# Editing an antibody Fv against a macro domain-containing protein

The target is a macro domain-containing protein.

Target sequence: MIHIVQGDLLKSDCTVIAHQCNCFSTMGAGIAKQIKNMYPQAYEADKSFPYSPEVRLGKLSYAYIPEKPIIIFNLYGQYDYGRSGVKTNYRALYSAMDSMFCILDEYPVPFPIKIGMPYGIGCGLAGGDWNIVYKMIEKLSVKYNRDVYLYKLK

Starting Fv, numbered sequentially along each chain: VH: QVQLQQWGAGLLKPSETLSLTCAVYGGSIKPHFLSWIRQPPGKGLEWIGEIDDSGNTNYNPSLKSRVTISVDTSKNQFSLKLSSVTAADTAVYYCARLDQLLVSLHLVNWGQGTLVTVSS VL: DVVMTQSPLSLPVTPGEPASISCRSSQSLRISDDYNSLDWYLQKPGQSPQLLIYLASNRFSGVPDRFSGSGSGTDFTLKISRVEAEDVGVYYCMQHLDGPITFGQGTKVEIK

The predicted pose of the binder on its target:
């Protein structure tokens, strides 16, 4: 079930945070930059992921930070970075999110799972259509029977 | 608990093709890279290559010309073929799955191993 | 390819005594100040390799605390504070940071 929440995802009580990344390990803009600054382990996972940009597309990397606790997923839903055109690859973003749910179902953790994403994920600087991305999130929320919290800034 | 089980023919003649299959139980092949590693008798470990659920492969350059790794997502299985074998290919062959620990990927789950002997 | 060099290659030990195994890489395995991409495996006789230490110093689940790893950059050490009979086997270091996965030659630990 999808829950739309007013607030800052990075100040939330979510124990799982997912965001869209490019395949070149920049994390230089938007929420990716804020995640890099707040959770440098997510950038370290992104940077050290030992696969080419072409292989990364449609996959994920993540950082497990048990002391917080939090898991940060880097979803490779776009190939490159930049400010022109649509960078979001919908098939890749869907595959990366599907993989995230597979991981969450396989690996029990000693804390409650609360999954948060930015409202409009893949649709800001990357230029995706929110109607398409929202339907993908809804489909996966139903498929895995998991609540997803979409955080919208005012 | 994730477990890997492997099978295939253990005795080959020179020039034949080695063929092994690995199945994943208690877990999934999707979000993971899946590896084959070999160990000649009394020798160390040599990584052969890897595959993901989309069919993307990376092969050890020393073996790349003879190696094919394939995946069957519907069966939760992956396979190794090594063509034109010689006695130098006699080894125990392992499948393994890369799992994430903290910030990176590690060979956590290994199959039981299959001895493949290439007659001289 | 990243070359992994272990020392010693054979390590006879007396039960209850410490043991130390060195691994050197041909290039830095540093991910960050806190993380180095160096893993240690134990292969007991007749068994598949099993993960002991990941990211140079983190014990895998179920690994006894007599095992510890240290080092950074290109030089790494696995220590066993007091060797037990069940610790016999071949120890491998491994990297998965750059190029194909590569292993050290192995260090055979055995009771003398």
């Amino acid at each position: 079930m999808i829950h739309i929440v007013q607030g800052d995802l990075l100040k939330s009580d979510c124990t799982v945070i997912a965001h869209q990344c490019n395949c070149f390990s920049t994390m230089g803009a938007g929420i990716a930059k804020q995640i890099k600054n707040m959770y440098p382990q997510a950038y370290e996972a992104d940077k050290s992921f030992p696969y080419s940009p072409e292989v990364r597309l449609g996959k994920l990397s993540y950082a497990y930070i048990p002391e917080k606790p939090i898991i940060i997923f880097n979803l490779y839903g776009q190939y490159d970075y930049g400010r022109s055109g649509v960078k979001t690859n919908y098939r890749a973003l869907y595959s990366a999110m599907d993989s995230m749910f597979c991981i969450l179902d396989e690996y029990p953790v000693p804390f409650p799972i609360k999954i948060g994403m930015p409202y409009g994920i893949g649709c800001g600087l990357a230029g995706g259509d929110w109607n398409i991305v929202y339907k993908m999130i809804e489909k996966l929320s139903v498929k895995y029977n998991r609540d997803v919290y979409l955080y919208k800034l005012k | 608990q994730v477990q890997l089980q492997q099978w295939g023919a253990g005795l080959l003649k020179p020039s034949e093709t080695l063929s092994l299959t690995c199945a994943v139980y208690g877990g999934s092949i999707k979000p993971h890279f899946l590896s084959w590693i070999r160990q000649p008798p009394g020798k160390g470990l040599e990584w052969i290559g890897e595959i993901d659920d989309s069919g993307n492969t990376n092969y050890n350059p020393s073996l790349k010309s003879r190696v094919t790794i394939s995946v069957d997502t519907s069966k939760n299985q992956f396979s190794l073929k090594l063509s034109s074998v010689t006695a130098a290919d006699t080894a125990v062959y392992y499948c393994a799955r890369l799992d994430q620990l903290l910030v990176s990927l590690h060979l956590v789950n290994w199959g039981q191993g299959t001895l493949v002997t290439v007659s001289s | 390819d990243v070359v992994m060099t272990q020392s010693p290659l054979s390590l006879p030990v007396t039960p209850g005594e410490p043991a130390s195994i060195s691994c050197r890489s041909s290039q830095s395995l540093r991910i960050s100040d806190d993380y180095n991409s160096l893993d240690w495996y134990l292969q007991k006789p007749g068994q598949s390799p099993q993960l002991l230490i990941y990211l140079a110093s983190n014990r895998f689940s179920g690994v006894p605390d007599r095992f510890s790893g240290s080092g950074s950059g290109t030089d790494f050490t696995l220590k066993i504070s007091r060797v037990e009979a069940e610790d016999v086997g071949v120890y491998y270091c491994m990297q998965h940071l750059d190029g194909p996965i590569t292993f050290g030659q192995g260090t055979k630990v055995e009771i003398k």

Nothing here has been tested at the bench; the structures and all changes in binding are a model's predictions.

## The heavy-chain CDR-H1 and CDR-H3 loops

Step 1 makes heavy F33→Y and heavy V103→P, and predicted binding is sharply reduced. In the starting design, heavy F33 rests against target Y51, V55 and K59, while heavy V103 meets target Q41 and A45. The variant cannot be placed reliably, so its contacts offer no explanation. The start remains the running best.

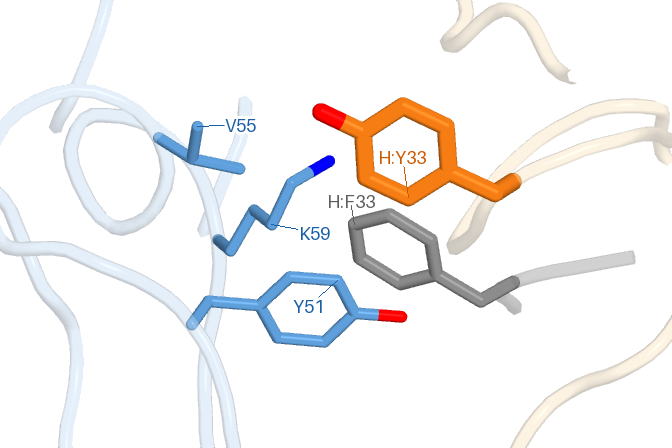
Heavy F33→Y beside target Y51, V55 and K59, with the old side chain gray, the new one orange and target residues blue. The close-ups each come from a single predicted structure, whose polar contacts are dashed; only those that persist from model to model count as bonds in the text.

Step 2 pairs heavy S28→H with heavy D99→W and leaves predicted binding essentially unchanged. Heavy 28 trades a backbone hydrogen bond to target E106 for contact with target C102. The tryptophan removes a negative charge near target E106 and lies against E106 and Y107, but gives up a hydrogen bond to the latter. Gains and losses may cancel, and neither edit is kept.

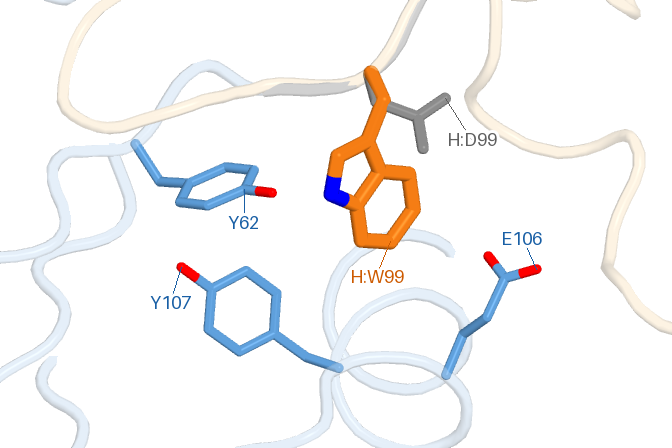
Heavy D99→W with target Y62, E106 and Y107.

## Around the target's Q41 helix and Y62 strand

With heavy V103→I, light Y35→D and light H96→N, step 3 improves predicted binding. Isoleucine, one carbon larger, keeps target Q41 and A45 and also reaches E44 and A63, spanning helix and strand. That fuller fit may outweigh the apparent costs: light D35 brings like charge near target E44, light N96 only grazes target P50, and heavy K30 loses its hydrogen bond to target S95. All three edits enter the running best.

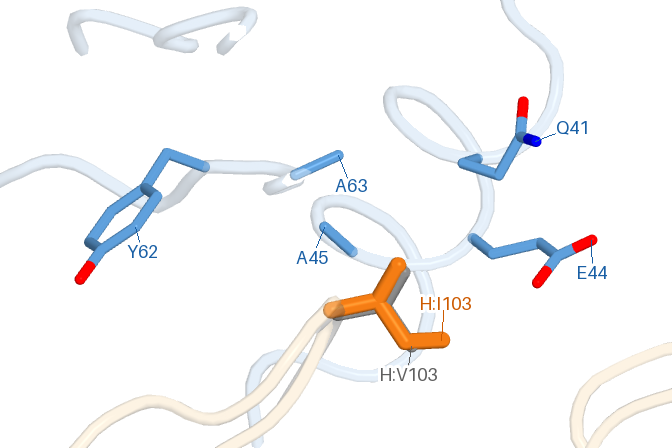
Heavy V103→I among target Q41, E44, A45 and A63.

Step 4 combines heavy Q100→H with the reversal light N96→H, and predicted binding is improved. Like the glutamine, heavy H100 lies against target Y62 and hydrogen-bonds to its backbone. Light H96 regains its contact with target P50. The restored packing or the more rigid side chain at heavy 100 could be responsible, and both edits carry forward.

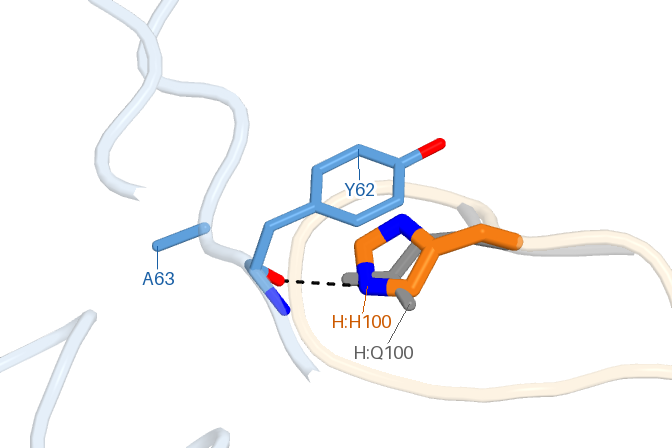
Heavy Q100→H next to target Y62 and A63.

Heavy F33→Y, H100→Y and L102→G make up step 5, where predicted binding is greatly reduced. Heavy Y33 loses target F49 and V55. Heavy Y100 spreads onto target F49 and S61, and its hydrogen bond moves from the backbone of target Y62 to that of L60. Heavy G102 still bonds backbone to backbone with target Y64, though glycine may loosen the loop. The running best stands.

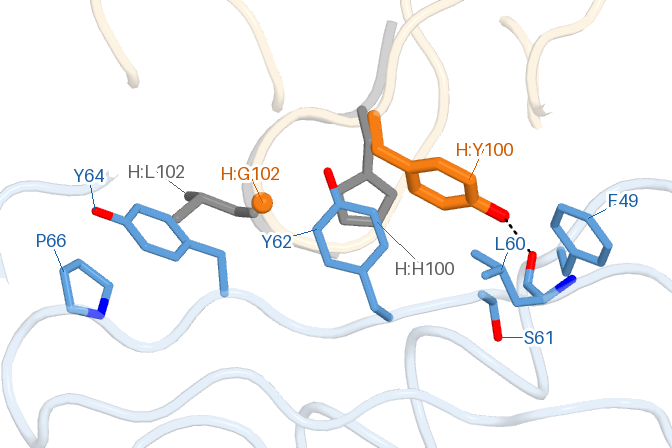
Heavy H100→Y and L102→G with target F49, L60, S61, Y62 and Y64.

Step 6 introduces heavy L102→F and light D35→N. Predicted binding is improved. Heavy F102 preserves the backbone bond to target Y64 and adds packing against target Q41. Light N35 replaces a likely repulsion from target E44 with a hydrogen bond, and heavy K30 picks up target C102. Both edits look favorable, though their shares cannot be separated, and this variant becomes the running best.

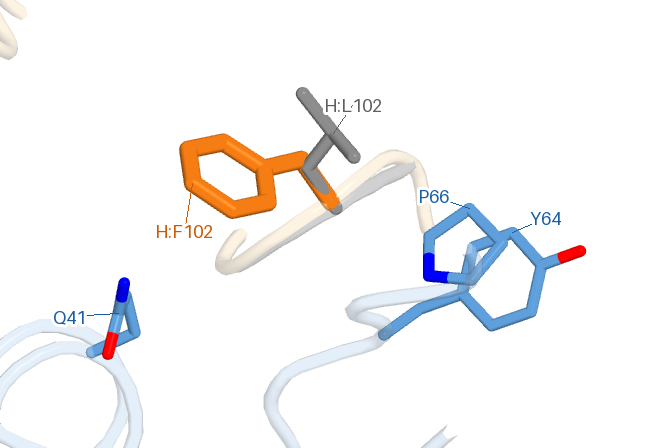
Heavy L102→F near target Q41, Y64 and P66.

In step 7, heavy F102→S and light I31→L leave predicted binding strongly reduced. Serine removes the ring that meets target Q41. Leucine shifts the branch point of a residue that touches target E44 and S48 and bonds through its backbone to target K47. Either could disturb the fit, but the model finds no dependable arrangement for this variant. Both edits are dropped.

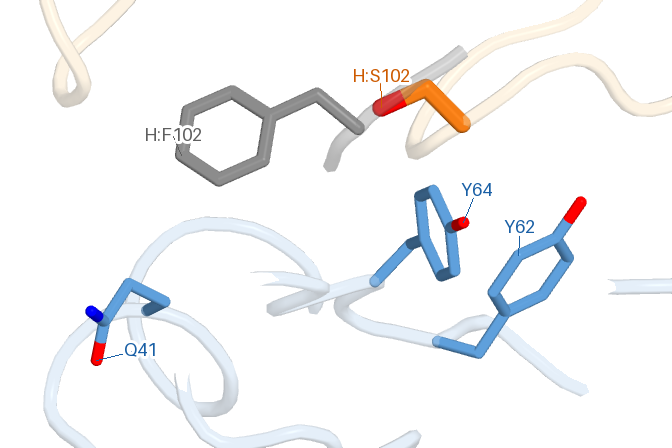
Heavy F102→S with target Q41, Y62 and Y64.

Step 8 tries heavy S28→N with heavy I103→E, and predicted binding is reduced by a wide margin. Heavy 28 only skims the target before and after. Heavy E103 keeps target A63 but loses Q41, E44 and A45, plausibly because a carboxylate suits neither close packing nor an acidic neighbor. Among other shifts, heavy D53 loses its salt bridge to target K59. Neither edit stays.

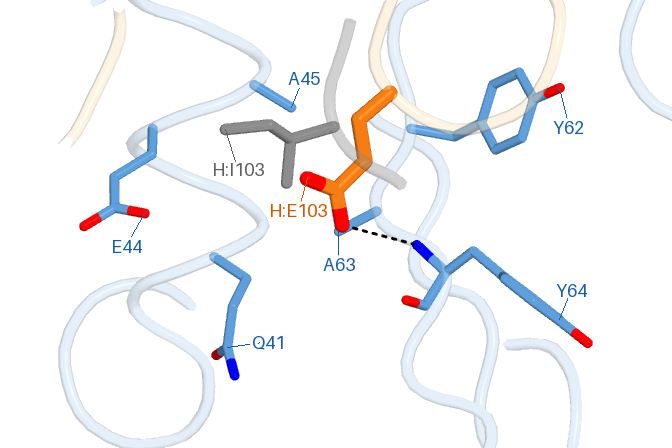
Heavy I103→E among target Q41, E44, A45 and A63.

## Around target K59, F49 and Y51

Step 9, heavy F33→L plus heavy D52→N, sharply reduces predicted binding. Where the phenyl ring spans target F49, Y51, V55 and K59, leucine reaches only Y51. Neutral heavy N52 still touches target K59 but cannot form the salt bridge. Light H96 and L97 also lose their packing, so the cost may be spread across the interface. The running best holds.

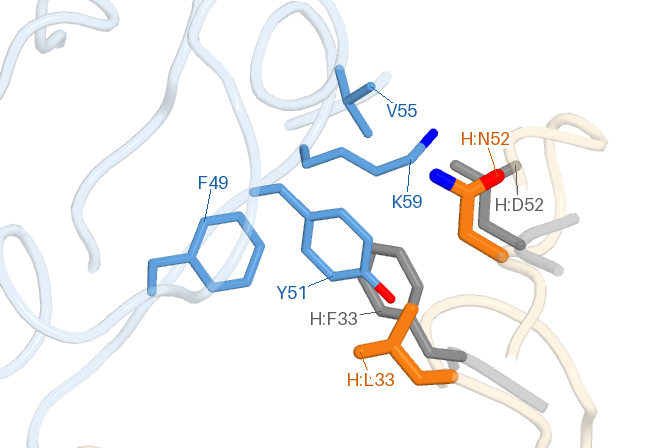
Heavy F33→L and D52→N facing target F49, Y51, V55 and K59.

For step 10 the edits are heavy D52→Y and L105→F, and predicted binding is greatly reduced. Tyrosine removes a charge that pairs with target K59, while phenylalanine enlarges the residue against target F49. Lost attraction and crowding are both possible, but the variant's placement is too uncertain to tell. It is set aside.

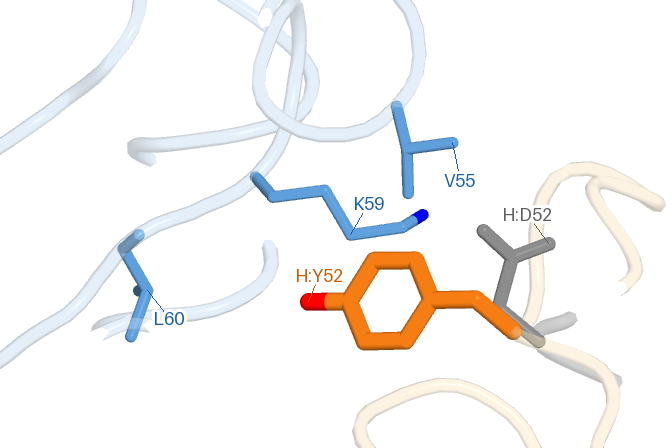
Heavy D52→Y near target V55, K59 and L60, with the variant overlaid on the earlier design's pose.

Step 11 brings together heavy D53→S, heavy L105→Y and light L97→M, with predicted binding heavily reduced. The serine gives up a salt bridge to target K59, and the methionine fails to hold leucine's contact with target S48. Heavy Y105 still meets target F49, but its extra bulk finds no new partner to offset those losses. None is retained.

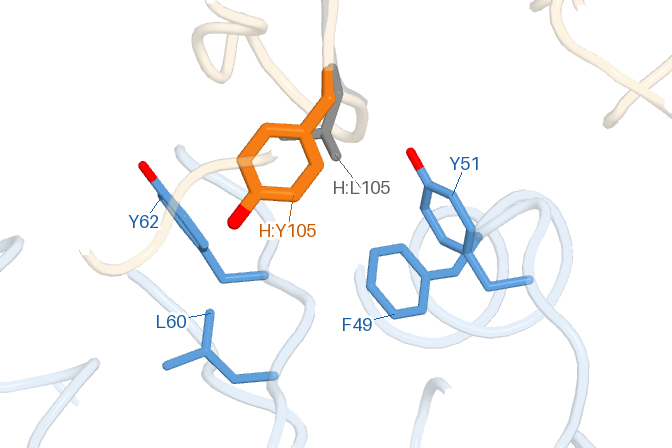
Heavy L105→Y with target F49, Y51, L60 and Y62.

Under heavy P31→Q, F102→I and L105→F in step 12, predicted binding is strongly reduced. Heavy P31 sits against target S99, C102 and I103; glutamine keeps only S99 of these and touches target K59. Heavy I102 loses both the packing on target Q41 and the backbone bond to target Y64. Heavy F105 adds target P50 and Y51, apparently too little to compensate, and the edits are discarded.

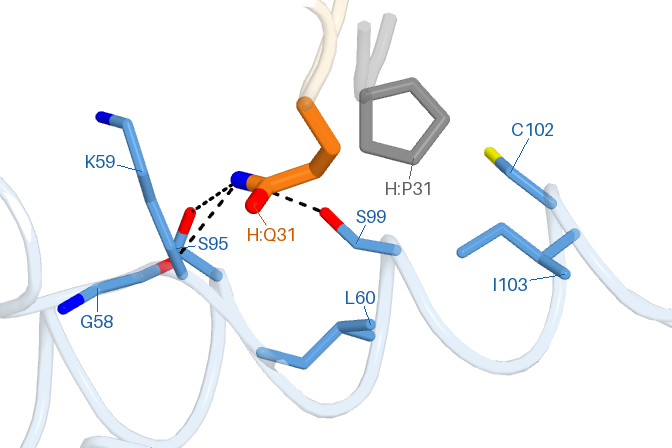
Heavy P31→Q beside target K59, S99, C102 and I103.

## The target's Y62–Y64 strand and the E106–Y107 patch

Step 13 makes heavy F102→D and light N35→H, which sharply reduce predicted binding. The hydrogen bonds to target Y64 and E44 both survive, but heavy 102 no longer packs against target Q41, and heavy K30 leaves target C102. Exchanging a large nonpolar side chain for a small charged one is a plausible cause, although the histidine may contribute. The running best stays.

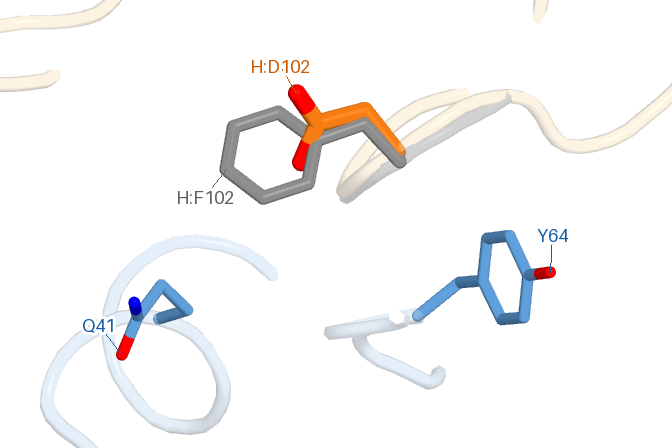
Heavy F102→D with target Q41 and Y64.

Step 14 applies heavy F33→Y and H100→Y, and predicted binding is reduced. Heavy Y33 retains only target Y51, suggesting that the added hydroxyl unsettles the ring. Heavy Y100 gains target F49 and S61 but loses the hydrogen bond to the backbone of target Y62. Heavy H32 also loses its hydrogen bond to target Y107. The pair is not kept.

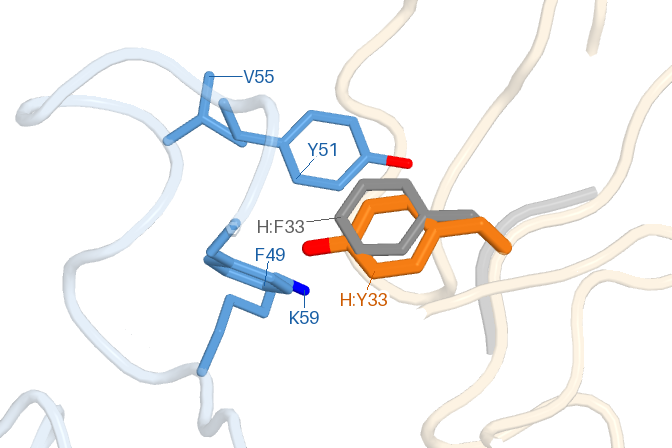
Heavy F33→Y against target F49, Y51, V55 and K59.

Heavy S28→G and R97→S follow in step 15. Predicted binding is greatly reduced. Heavy S28 hardly reaches the target, whereas heavy R97 forms a salt bridge with target E106 and a hydrogen bond with target Y107. Losing the arginine is therefore the likelier cause, but the edits come together and yield no trustworthy complex. Both are dropped.

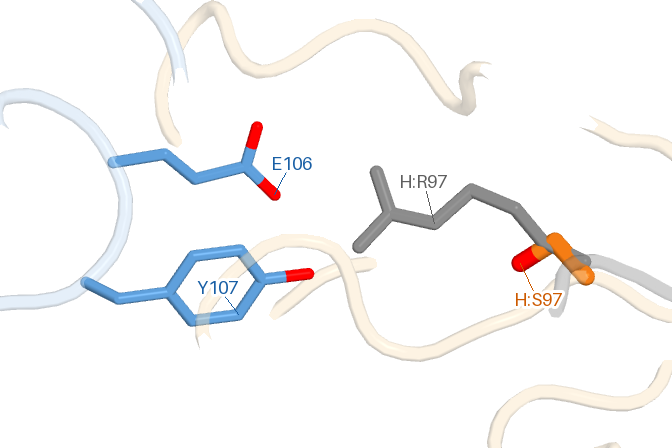
Heavy R97→S near target E106 and Y107, with the variant overlaid on the earlier design's pose.

Step 16 combines heavy F33→Y, H100→Y and F102→G, and predicted binding is strongly reduced. Heavy Y33 loses target V55 and K59, heavy Y100 loses the hydrogen bond to target Y62, and heavy G102 keeps only the backbone bond to target Y64. The glycine alone distinguishes this variant from step 14, so the deeper drop suggests that heavy F102 helps through packing on target Q41 or by steadying the loop. Nothing carries forward.

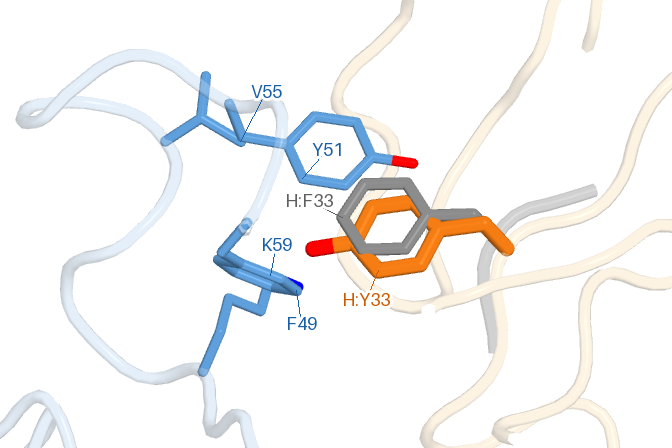
Heavy F33→Y with target F49, Y51, V55 and K59.

In step 17, heavy H100→Y, F102→L and L105→M reduce predicted binding. The tyrosine lies along target L60, S61 and Y62 without histidine's hydrogen bond. The leucine keeps the backbone bond to target Y64 but loses target Q41. Methionine adds target Y51 to its contact with F49, which seems not to make up the difference. The running best is retained.

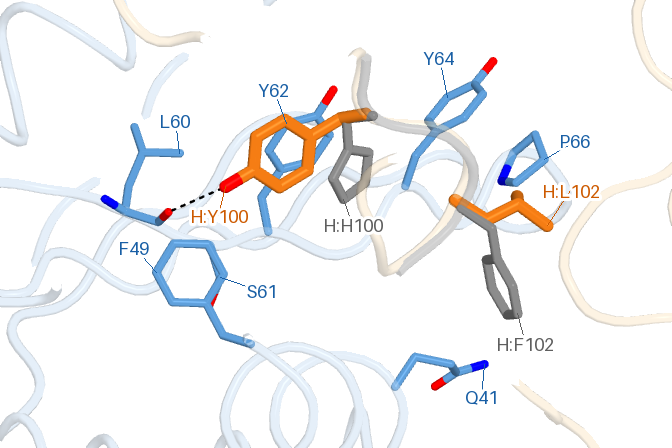
Heavy H100→Y and F102→L with target Q41, L60, S61, Y62 and Y64.

## The interface as a whole

The best design overall comes from step 6, with predicted binding greatly improved over the start. Its net edits are heavy Q100→H, L102→F and V103→I, and light Y35→N.

Final Fv: VH: QVQLQQWGAGLLKPSETLSLTCAVYGGSIKPHFLSWIRQPPGKGLEWIGEIDDSGNTNYNPSLKSRVTISVDTSKNQFSLKLSSVTAADTAVYYCARLDHLFISLHLVNWGQGTLVTVSS VL: DVVMTQSPLSLPVTPGEPASISCRSSQSLRISDDNNSLDWYLQKPGQSPQLLIYLASNRFSGVPDRFSGSGSGTDFTLKISRVEAEDVGVYYCMQHLDGPITFGQGTKVEIK

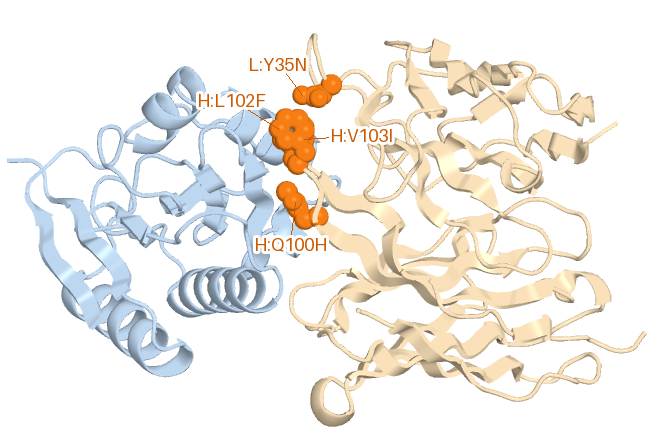
The whole final complex, with the target pale blue, the binder pale orange and side chains that differ from the start as orange spheres.

Along the target's Y62–Y64 strand and Q41 helix, the predictions favor hydrogen bonds to the target backbone combined with nonpolar packing. That means histidine at heavy 100, a large hydrophobic residue such as phenylalanine at heavy 102, and isoleucine at heavy 103. Nearby they favor a neutral hydrogen-bond donor, asparagine, at light 35 facing target E44, with light I31, H96 and L97 left in place against target S48 and P50.

Elsewhere they favor keeping what the start supplies: heavy F33 and L105 on the target's F49–Y51 patch, acidic heavy D52 and D53 around target K59, compact heavy P31 against the target's C102 helix, and basic heavy R97 opposite target E106.

The predictions disfavor designs that remove those charge pairs, put small or charged residues at heavy 102, place glutamate or proline at heavy 103, use tyrosine at heavy 33 or 100, or add an aromatic ring at heavy 105. Extra contact does not rescue the variants with heavy Y100 or F105. Because every step changes several residues, most of these preferences are inferred from combinations, and the advantage of phenylalanine over glycine at heavy 102 has the most direct support.